A lysine on a β-strand, flanked in sequence by hydrophobic residues, was the most distinctive feature of the site examined here. It belongs to a gamma-glutamylcyclotransferase AIG2-like domain-containing protein from Microbacterium, the target for a ranked series of nanobody (VHH) variants. All the complexes were modeled, and every outcome is a prediction drawn from them rather than a measurement.

Target sequence: MADSGENLVFSYGTLLDADVQRAVFGRALDGDDDVLVGYTIDYIDVPDPRVFELSGKSVHPIIRPTASPLDKVVGKVLTLTDEELEAGDDYELSMYRRASVTLASGRTAWVYISTPEGDLRDSAD

Starting nanobody: EVQLVESGGGLVQPGGSLTLSCAASGSTSNIFFTAWYRQAPGKKRELVAGIYVSGVTAYMDSVKGRFTISRDNAKNSVYLQMNSLRAEDTAVYYCAAEKVRNLEVREYWGQGTLVTVSS

Predicted starting complex, target first:
Amino acid sequence: MADSGENLVFSYGTLLDADVQRAVFGRALDGDDDVLVGYTIDYIDVPDPRVFELSGKSVHPIIRPTASPLDKVVGKVLTLTDEELEAGDDYELSMYRRASVTLASGRTAWVYISTPEGDLRDSAD
Amino acid sequence: EVQLVESGGGLVQPGGSLTLSCAASGSTSNIFFTAWYRQAPGKKRELVAGIYVSGVTAYMDSVKGRFTISRDNAKNSVYLQMNSLRAEDTAVYYCAAEKVRNLEVREYWGQGTLVTVSS
């Protein structure tokens, strides 16, 4: 079966865990080390029990943009098929939005960024 | 293992120029950031300029417009062009590289090259 989709996703959180990858994508992924410049990392409580059962964690990282080129977040680039990207979106998008970034390597990749708090989003988006 | 060798330091008059070179060897494939730091006697080591493998640069405020960092990927080298030098720029200049592997950042340091700005 031909796999025509390749989607680069920069991960800095639980999608780096091999057990989470197997649960979400059906396989473990090696990924390539990379760095996201101009962002800093912080941690939040994740209220979703489904995320806790898959990740084993109630505290998860988020990233926030800064004005400093010296701020950086270390992670890995995962190369996902279209189907795997959809599965990653299903795992992440209750809490995060997907955005496009340029990494320290020069590669363009998707990254999951926290959604605005306070507004519940039951609709698609 | 990464080895960094600085060169190009020396004695120069105020207003003069120097080019520092930092040559990297060894396991250089995962270096993502290389920078020049400096340390004057009795002072803390401070970042002067840095460059990411993407080409993004950073400079401390006091050197903006006077110093330019650049890299030559074919030579595994990073350069610091220092113009309009001042007495305050006198320091030992260190090259440092940051490498990432398996989500760990490791730092490597050269031994330093002395820059003296004096009339």

Residues are numbered sequentially along each chain, not by an antibody convention. In the starting model the target's lysine, Lys72, formed a salt bridge with Glu98 of the binder's CDR3. In the same loop, Val100, Asn102 and Leu103 met target Asp33, and Leu103 also lay against target Leu16, Val74, Gly75 and Lys76. Phe32 of CDR1 rested on target Val35 and Lys72, CDR2 spanned target Val37, Pro69, Leu70, Ala104 and Ser105, and framework Leu47 touched target Leu70.

All mutations were in the binder. Each mutant was compared with the parent sequence, meaning the best design up to that point.

## Mutant 1: position 53

Val53 to Trp, in CDR2, was predicted to be advantageous. Both residues lay against Ser105 in a target loop. The indole gained no new partner, but its broad face may have covered the loop more fully. Trp53 was carried forward.

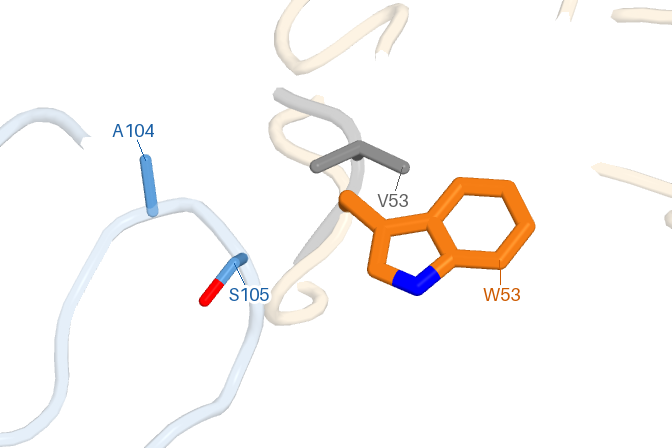
Val53 to Trp beside target Ala104 and Ser105, with the old side chain in gray, the new one in orange and target residues in blue. Only one of the repeated predictions is pictured each time, with dashes for its possible hydrogen bonds; the text goes by what most predictions agree on, which may be fewer bonds.

## Mutant 2: position 52

Tyr52 to Phe underperformed severely in silico and was not kept. In CDR2, the tyrosine had rested on target Val37 and hydrogen-bonded to the backbone of target Pro69, whereas the mutant could not be placed reliably. Only a hydroxyl had been removed, which suggests that a wholly nonpolar side chain suited this position poorly.

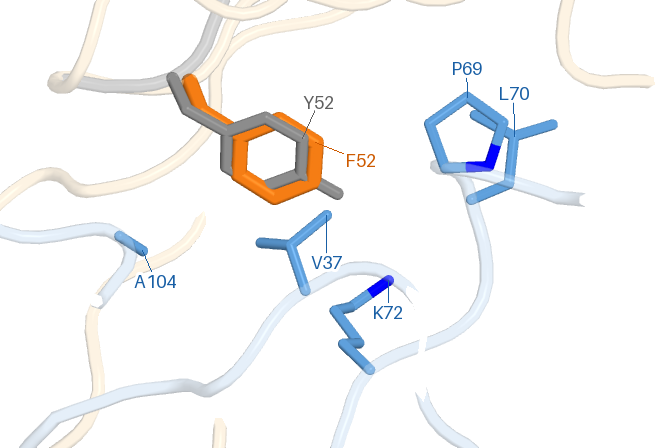
Tyr52 to Phe among target Val37, Pro69, Leu70, Lys72 and Ala104.

## Mutant 3: position 102

Changing Asn102 to Arg in CDR3 gave a design that was inferior by the score, so asparagine stayed. Both residues made a backbone hydrogen bond to target Asp33, and the arginine gained no salt bridge with it. The unchanged contacts did not explain the decline.

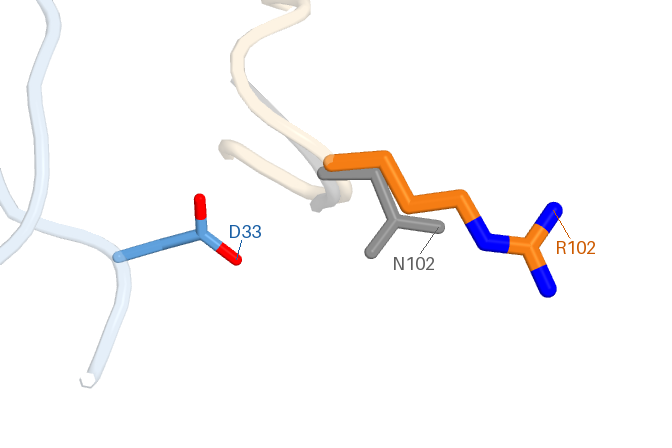
Asn102 to Arg next to target Asp33.

## Mutant 4: positions 54 and 101

Ser54 to Tyr together with Arg101 to Tyr was strongly disfavored by the calculation. In CDR2, Tyr54 still touched target Ala104 but lost the serine's backbone-to-backbone hydrogen bond with it, perhaps because the bulky ring displaced the main chain. Residue 101 of CDR3 only grazed target Asp33 before and after. This mutant alone could not apportion the loss, and neither mutation was kept.

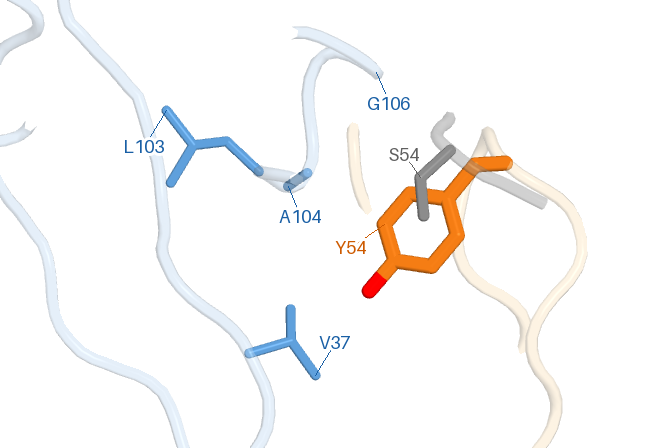
Ser54 to Tyr with target Val37, Leu103, Ala104 and Gly106.

## Mutant 5: positions 52 and 103

The mutant combining Tyr52 to Phe with Leu103 to Met was expected to be a much weaker binder and was set aside. No dependable complex emerged to show what became of either residue's contacts. Since Phe52 had done the same alone, little could be learned about methionine.

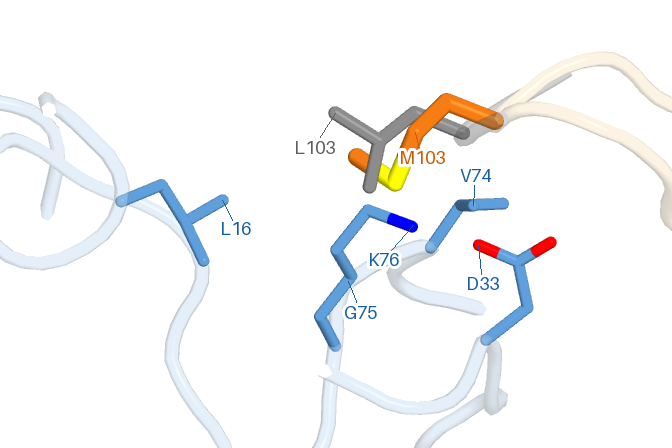
Binder Leu103 to Met among target Leu16, Asp33, Val74, Gly75 and Lys76.

## Mutant 6: position 56

Val56 to Glu underperformed in silico, leaving the parent sequence unchanged. This CDR2 valine had brushed target Pro69, and the glutamate made only glancing contact with target Val37 and Pro69. A carboxylate beside these nonpolar residues may have lost some hydration without finding a compensating partner.

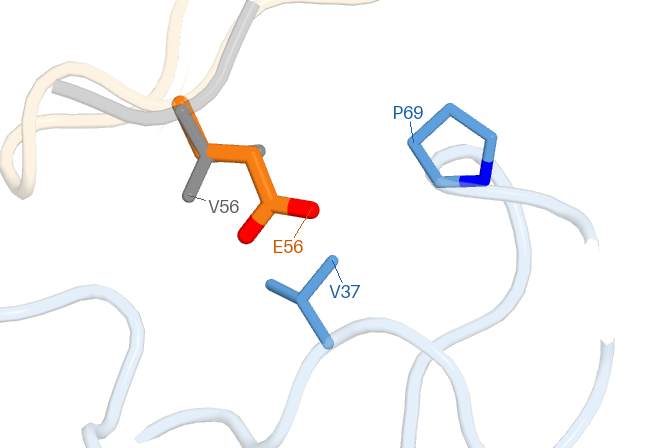
Val56 to Glu near target Val37 and Pro69.

## Mutant 7: positions 103 and 105

Leu103 to Asp and Val105 to Lys, both in CDR3, were together predicted to be highly damaging and were dropped. The leucine had occupied the patch around target Leu16 and Val74, while the valine had merely skimmed Val74. The mutant had no trustworthy binding geometry. Placing charge on a largely hydrophobic surface was a plausible cause, although the two mutations were not separated.

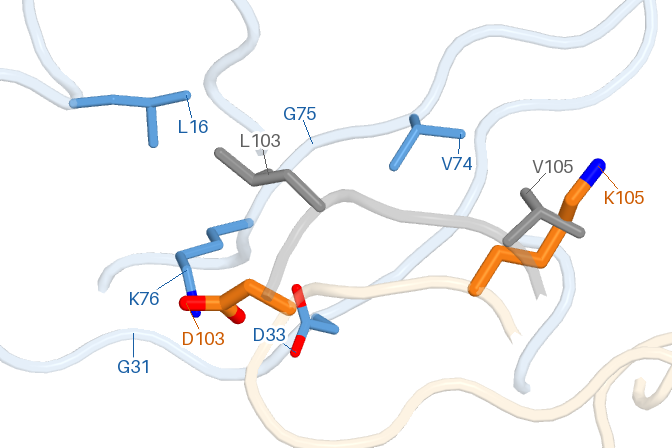
Binder Leu103 to Asp and Val105 to Lys, superimposed on the earlier design's pose, with target Leu16, Asp33, Val74 and Lys76.

## Mutant 8: position 101

Arg101 to Tyr alone was predicted to be tolerated, ranking about level with the parent sequence, which was retained. Either side chain made only marginal contact with target Asp33. By inference, the large loss in mutant 4 came mainly from Ser54 to Tyr.

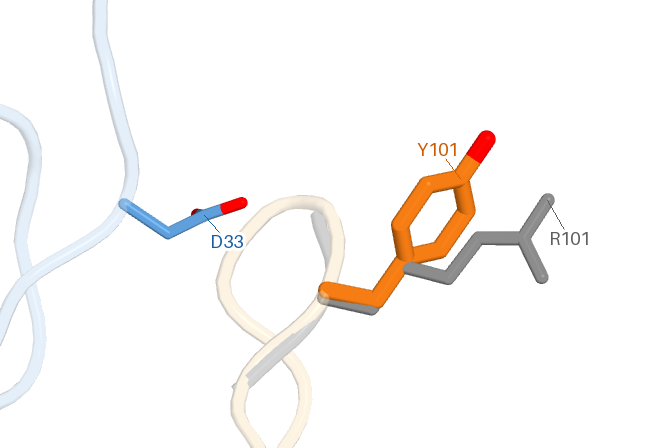
Arg101 to Tyr beside target Asp33.

## Mutant 9: positions 52 and 101

Tyr52 to Thr with Arg101 to Asn was far inferior by the score and was not adopted. Thr52 touched target Val37 and Ala104 but lacked the hydrogen bond to Pro69, while residue 101 remained at the fringe of target Asp33. Elsewhere, binder Phe33 settled against target Lys72, and binder Ser54 lost its packing against target Ala104. These shifts did not establish which mutation was responsible.

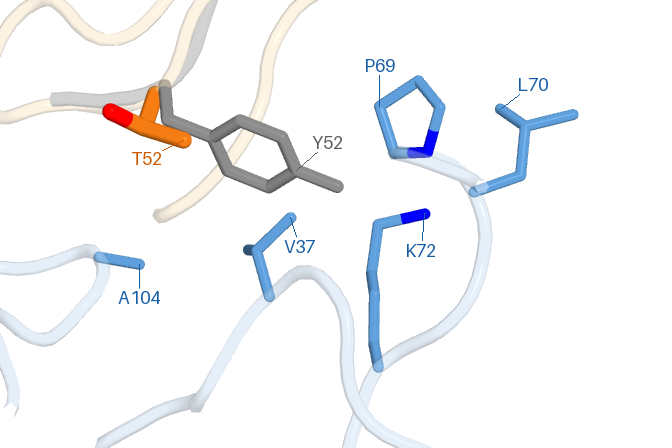
Tyr52 to Thr with target Val37, Pro69, Lys72 and Ala104.

## Mutant 10: positions 100 and 101

The calculation strongly disfavored Val100 to Ile combined with Arg101 to Leu, and both were discarded. In the parent sequence Val100 lay against target Asp33 and Val35, and isoleucine reached Asp34 and Val74 as well. Leu101 had no persistent contact, where arginine had grazed Asp33. Crowding at position 100 or an exposed hydrophobic group at 101 might have been costly, but the contacts gave no clear answer.

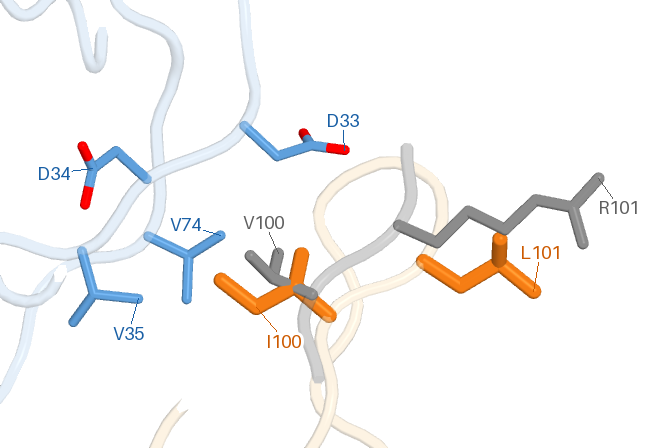
Val100 to Ile and Arg101 to Leu with target Asp33, Asp34, Val35 and Val74.

## Mutant 11: positions 52 and 54

With Tyr52 to Asn and Ser54 to Asp, the nanobody was expected to be a far weaker binder, so the parent sequence stood. The original residues had hydrogen-bonded to the target backbone at Pro69 and Ala104, respectively. The mutant's placement was too uncertain to show which part of CDR2 had suffered.

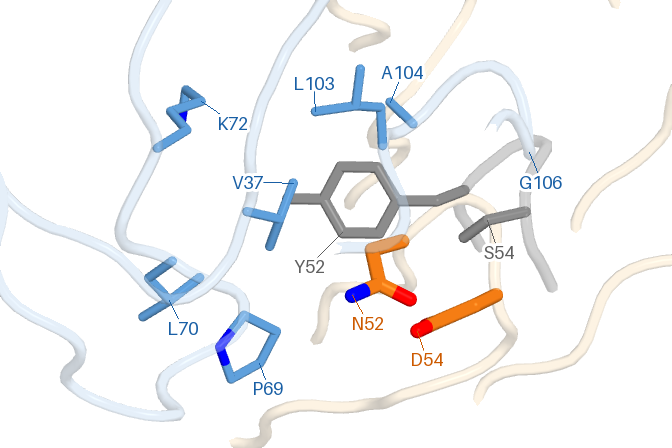
Tyr52 to Asn and Ser54 to Asp near target Val37, Pro69, Ala104 and Gly106.

## Mutant 12: position 103

Leu103 to Trp underperformed by a wide margin in silico and was rejected. The binder's leucine had fitted against target Leu16, Val74, Gly75 and Lys76 while its backbone bonded to Asp33. With tryptophan, no reliable arrangement was found. Hydrophobicity alone was apparently insufficient, and the rigid indole was probably too large for the space.

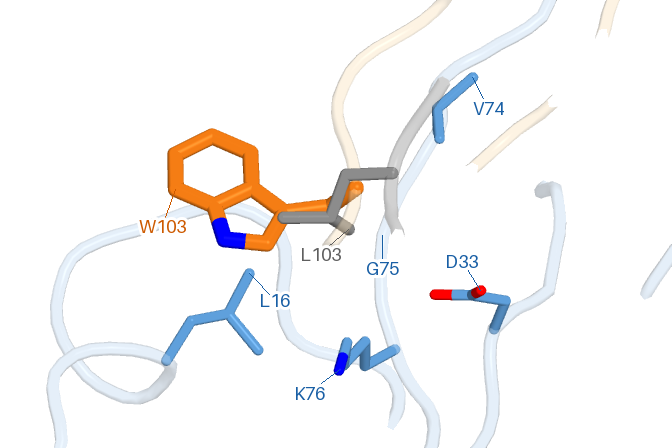
Binder Leu103 to Trp among target Leu16, Asp33, Val74, Gly75 and Lys76.

## Mutant 13: positions 54 and 102

Pairing Ser54 to Arg with Asn102 to Phe was predicted to be severely damaging, and neither was retained. Both original residues had made backbone hydrogen bonds, to target Ala104 and Asp33 respectively, and the mutant yielded no convincing complex. Larger side chains may have hindered the close approach of either loop.

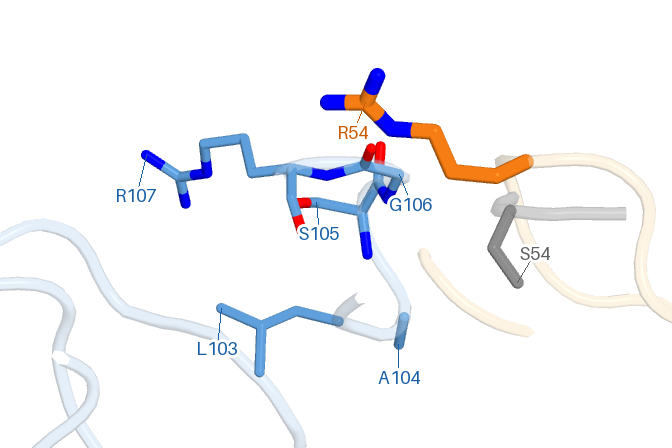
Ser54 to Arg, overlaid on the earlier design's pose, beside the target segment from Leu103 to Arg107.

## Mutant 14: position 103

Leu103 to Ser was markedly inferior by the score, and leucine was kept. The model no longer settled on a position for the nanobody. A small polar side chain presumably could not replace the leucine's nonpolar contact with target Leu16 and Val74. Together with mutant 12, this pointed to a need for a hydrophobic residue of moderate size.

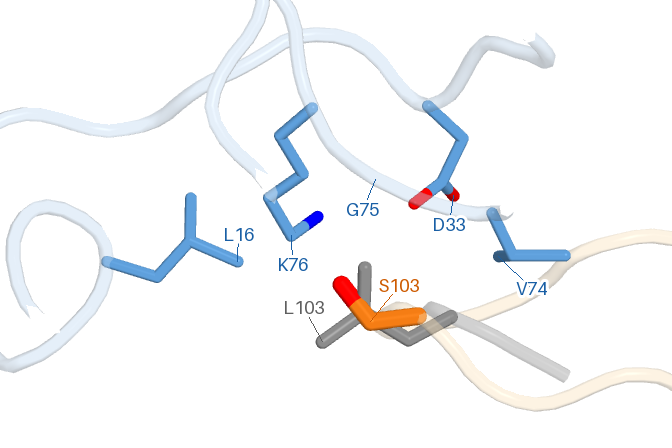
Binder Leu103 to Ser with target Leu16, Asp33, Val74, Gly75 and Lys76.

## Mutant 15: positions 33 and 98

Phe33 to Ile in CDR1, made alongside Glu98 to Asp in CDR3, was heavily disfavored by the calculation and went no further. Phe33 had lightly touched target Lys72, and Glu98 had formed the salt bridge with it. Aspartate keeps the charge but is one methylene shorter, so it may have fallen short of the lysine. With two mutations and no dependable model of the complex, this remained conjecture.

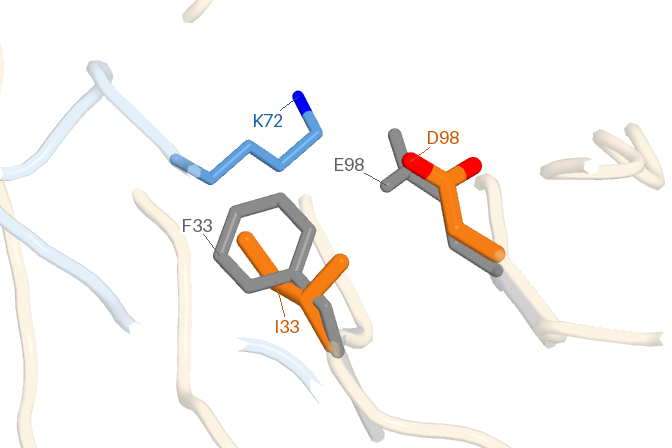
Glu98 to Asp and Phe33 to Ile around target Lys72.

## Mutant 16: positions 30 and 106

Asn30 to Gly in CDR1 with Arg106 to Ser in CDR3 outperformed the parent sequence in silico. Neither position made lasting contact with the target before or after, so the contacts did not explain the gain. An effect on loop conformation was possible, but neither mutation could be credited separately. Both joined Trp53 in the parent sequence.

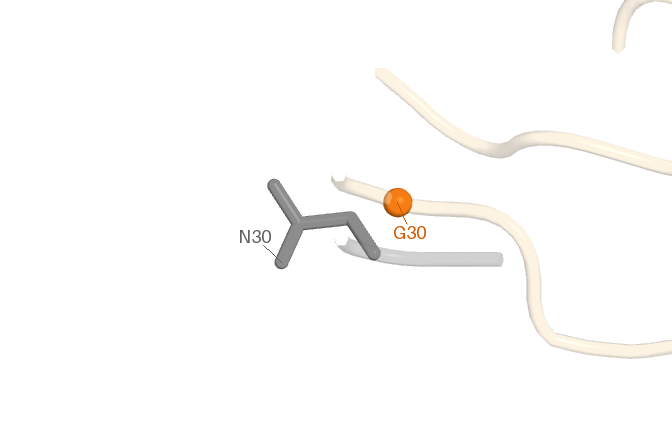
Asn30 to Gly, with no target residue near enough to be drawn.

## Mutant 17: positions 103 and 105

Leu103 to Trp with Val105 to Met was expected to give a much weaker binder and was not carried forward. The leucine's packing around target Leu16 and Val74, and the valine's slight touch on Val74, gave way to a complex that could not be modeled with confidence. As tryptophan alone had behaved similarly, Met105 evidently offered no rescue.

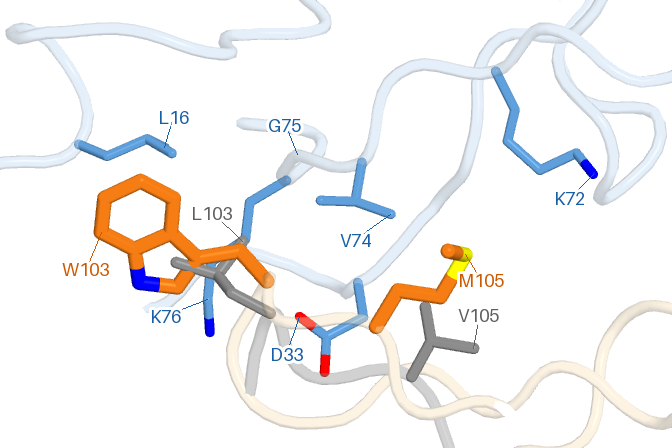
Binder Leu103 to Trp and Val105 to Met with target Leu16, Asp33, Lys72, Val74 and Lys76.

## Mutant 18: position 52

Tyr52 to Gln was superior by the score and was adopted. Glutamine kept the contact with target Val37 and added Ala104, while giving up the hydrogen bond to Pro69, which was therefore dispensable. Binder Glu98 now also packed against target Lys72, and binder Ser54 ceased to pack against Ala104.

Threonine had touched the same target residues in mutant 9, so contacts alone did not explain the gain. One reading is that position 52 needed both reach and a polar tip. Tyrosine and glutamine have both, phenylalanine lacks the polarity, and threonine and asparagine, tested only in double mutants, are shorter.

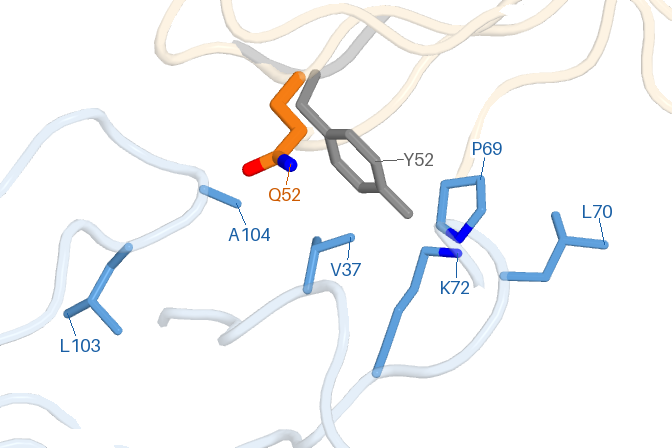
Tyr52 to Gln among target Val37, Pro69, Leu70, Lys72 and Ala104.

## The resulting design

The best design overall was mutant 18, which carried Asn30 to Gly, Tyr52 to Gln, Val53 to Trp and Arg106 to Ser. It far outperformed the starting nanobody in silico, and its interface was predicted with confidence.

Final sequence: EVQLVESGGGLVQPGGSLTLSCAASGSTSGIFFTAWYRQAPGKKRELVAGIQWSGVTAYMDSVKGRFTISRDNAKNSVYLQMNSLRAEDTAVYYCAAEKVRNLEVSEYWGQGTLVTVSS

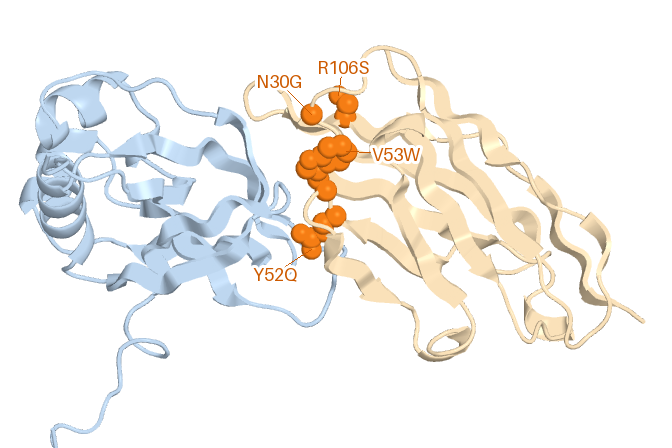
The whole final complex, with the target in pale blue, the binder in pale orange and the side chains that differ from the start as orange spheres.

## What the target asked of a binder

In CDR3, the predictions favored a medium-sized aliphatic residue, leucine, at position 103, set against target Leu16, Val74, Gly75 and Lys76. The backbones of binder residues 102 and 103 bonded to target Asp33, and asparagine was preferred to arginine at 102. The best model also kept Val100 on target Asp33 and Val35, and met target Lys72 with the carboxylate of Glu98 and the ring of Phe32, though Phe32 was never varied.

In CDR2, the predictions favored a long polar side chain at 52, with glutamine ahead of tyrosine, a broad aromatic one at 53 and probably a small one at 54. In the final model, both Trp53 and Ser54 made backbone-to-backbone hydrogen bonds with target Ala104. Away from the interface, Gly30 and Ser106 were favored as a pair.

The calculations argued against very bulky or small polar residues at binder position 103, phenylalanine at 52 and glutamate at 56. Less directly, double mutants cautioned against bulk at 54, charge at 103, a shortened acid at 98, and isoleucine at 100 combined with leucine at 101.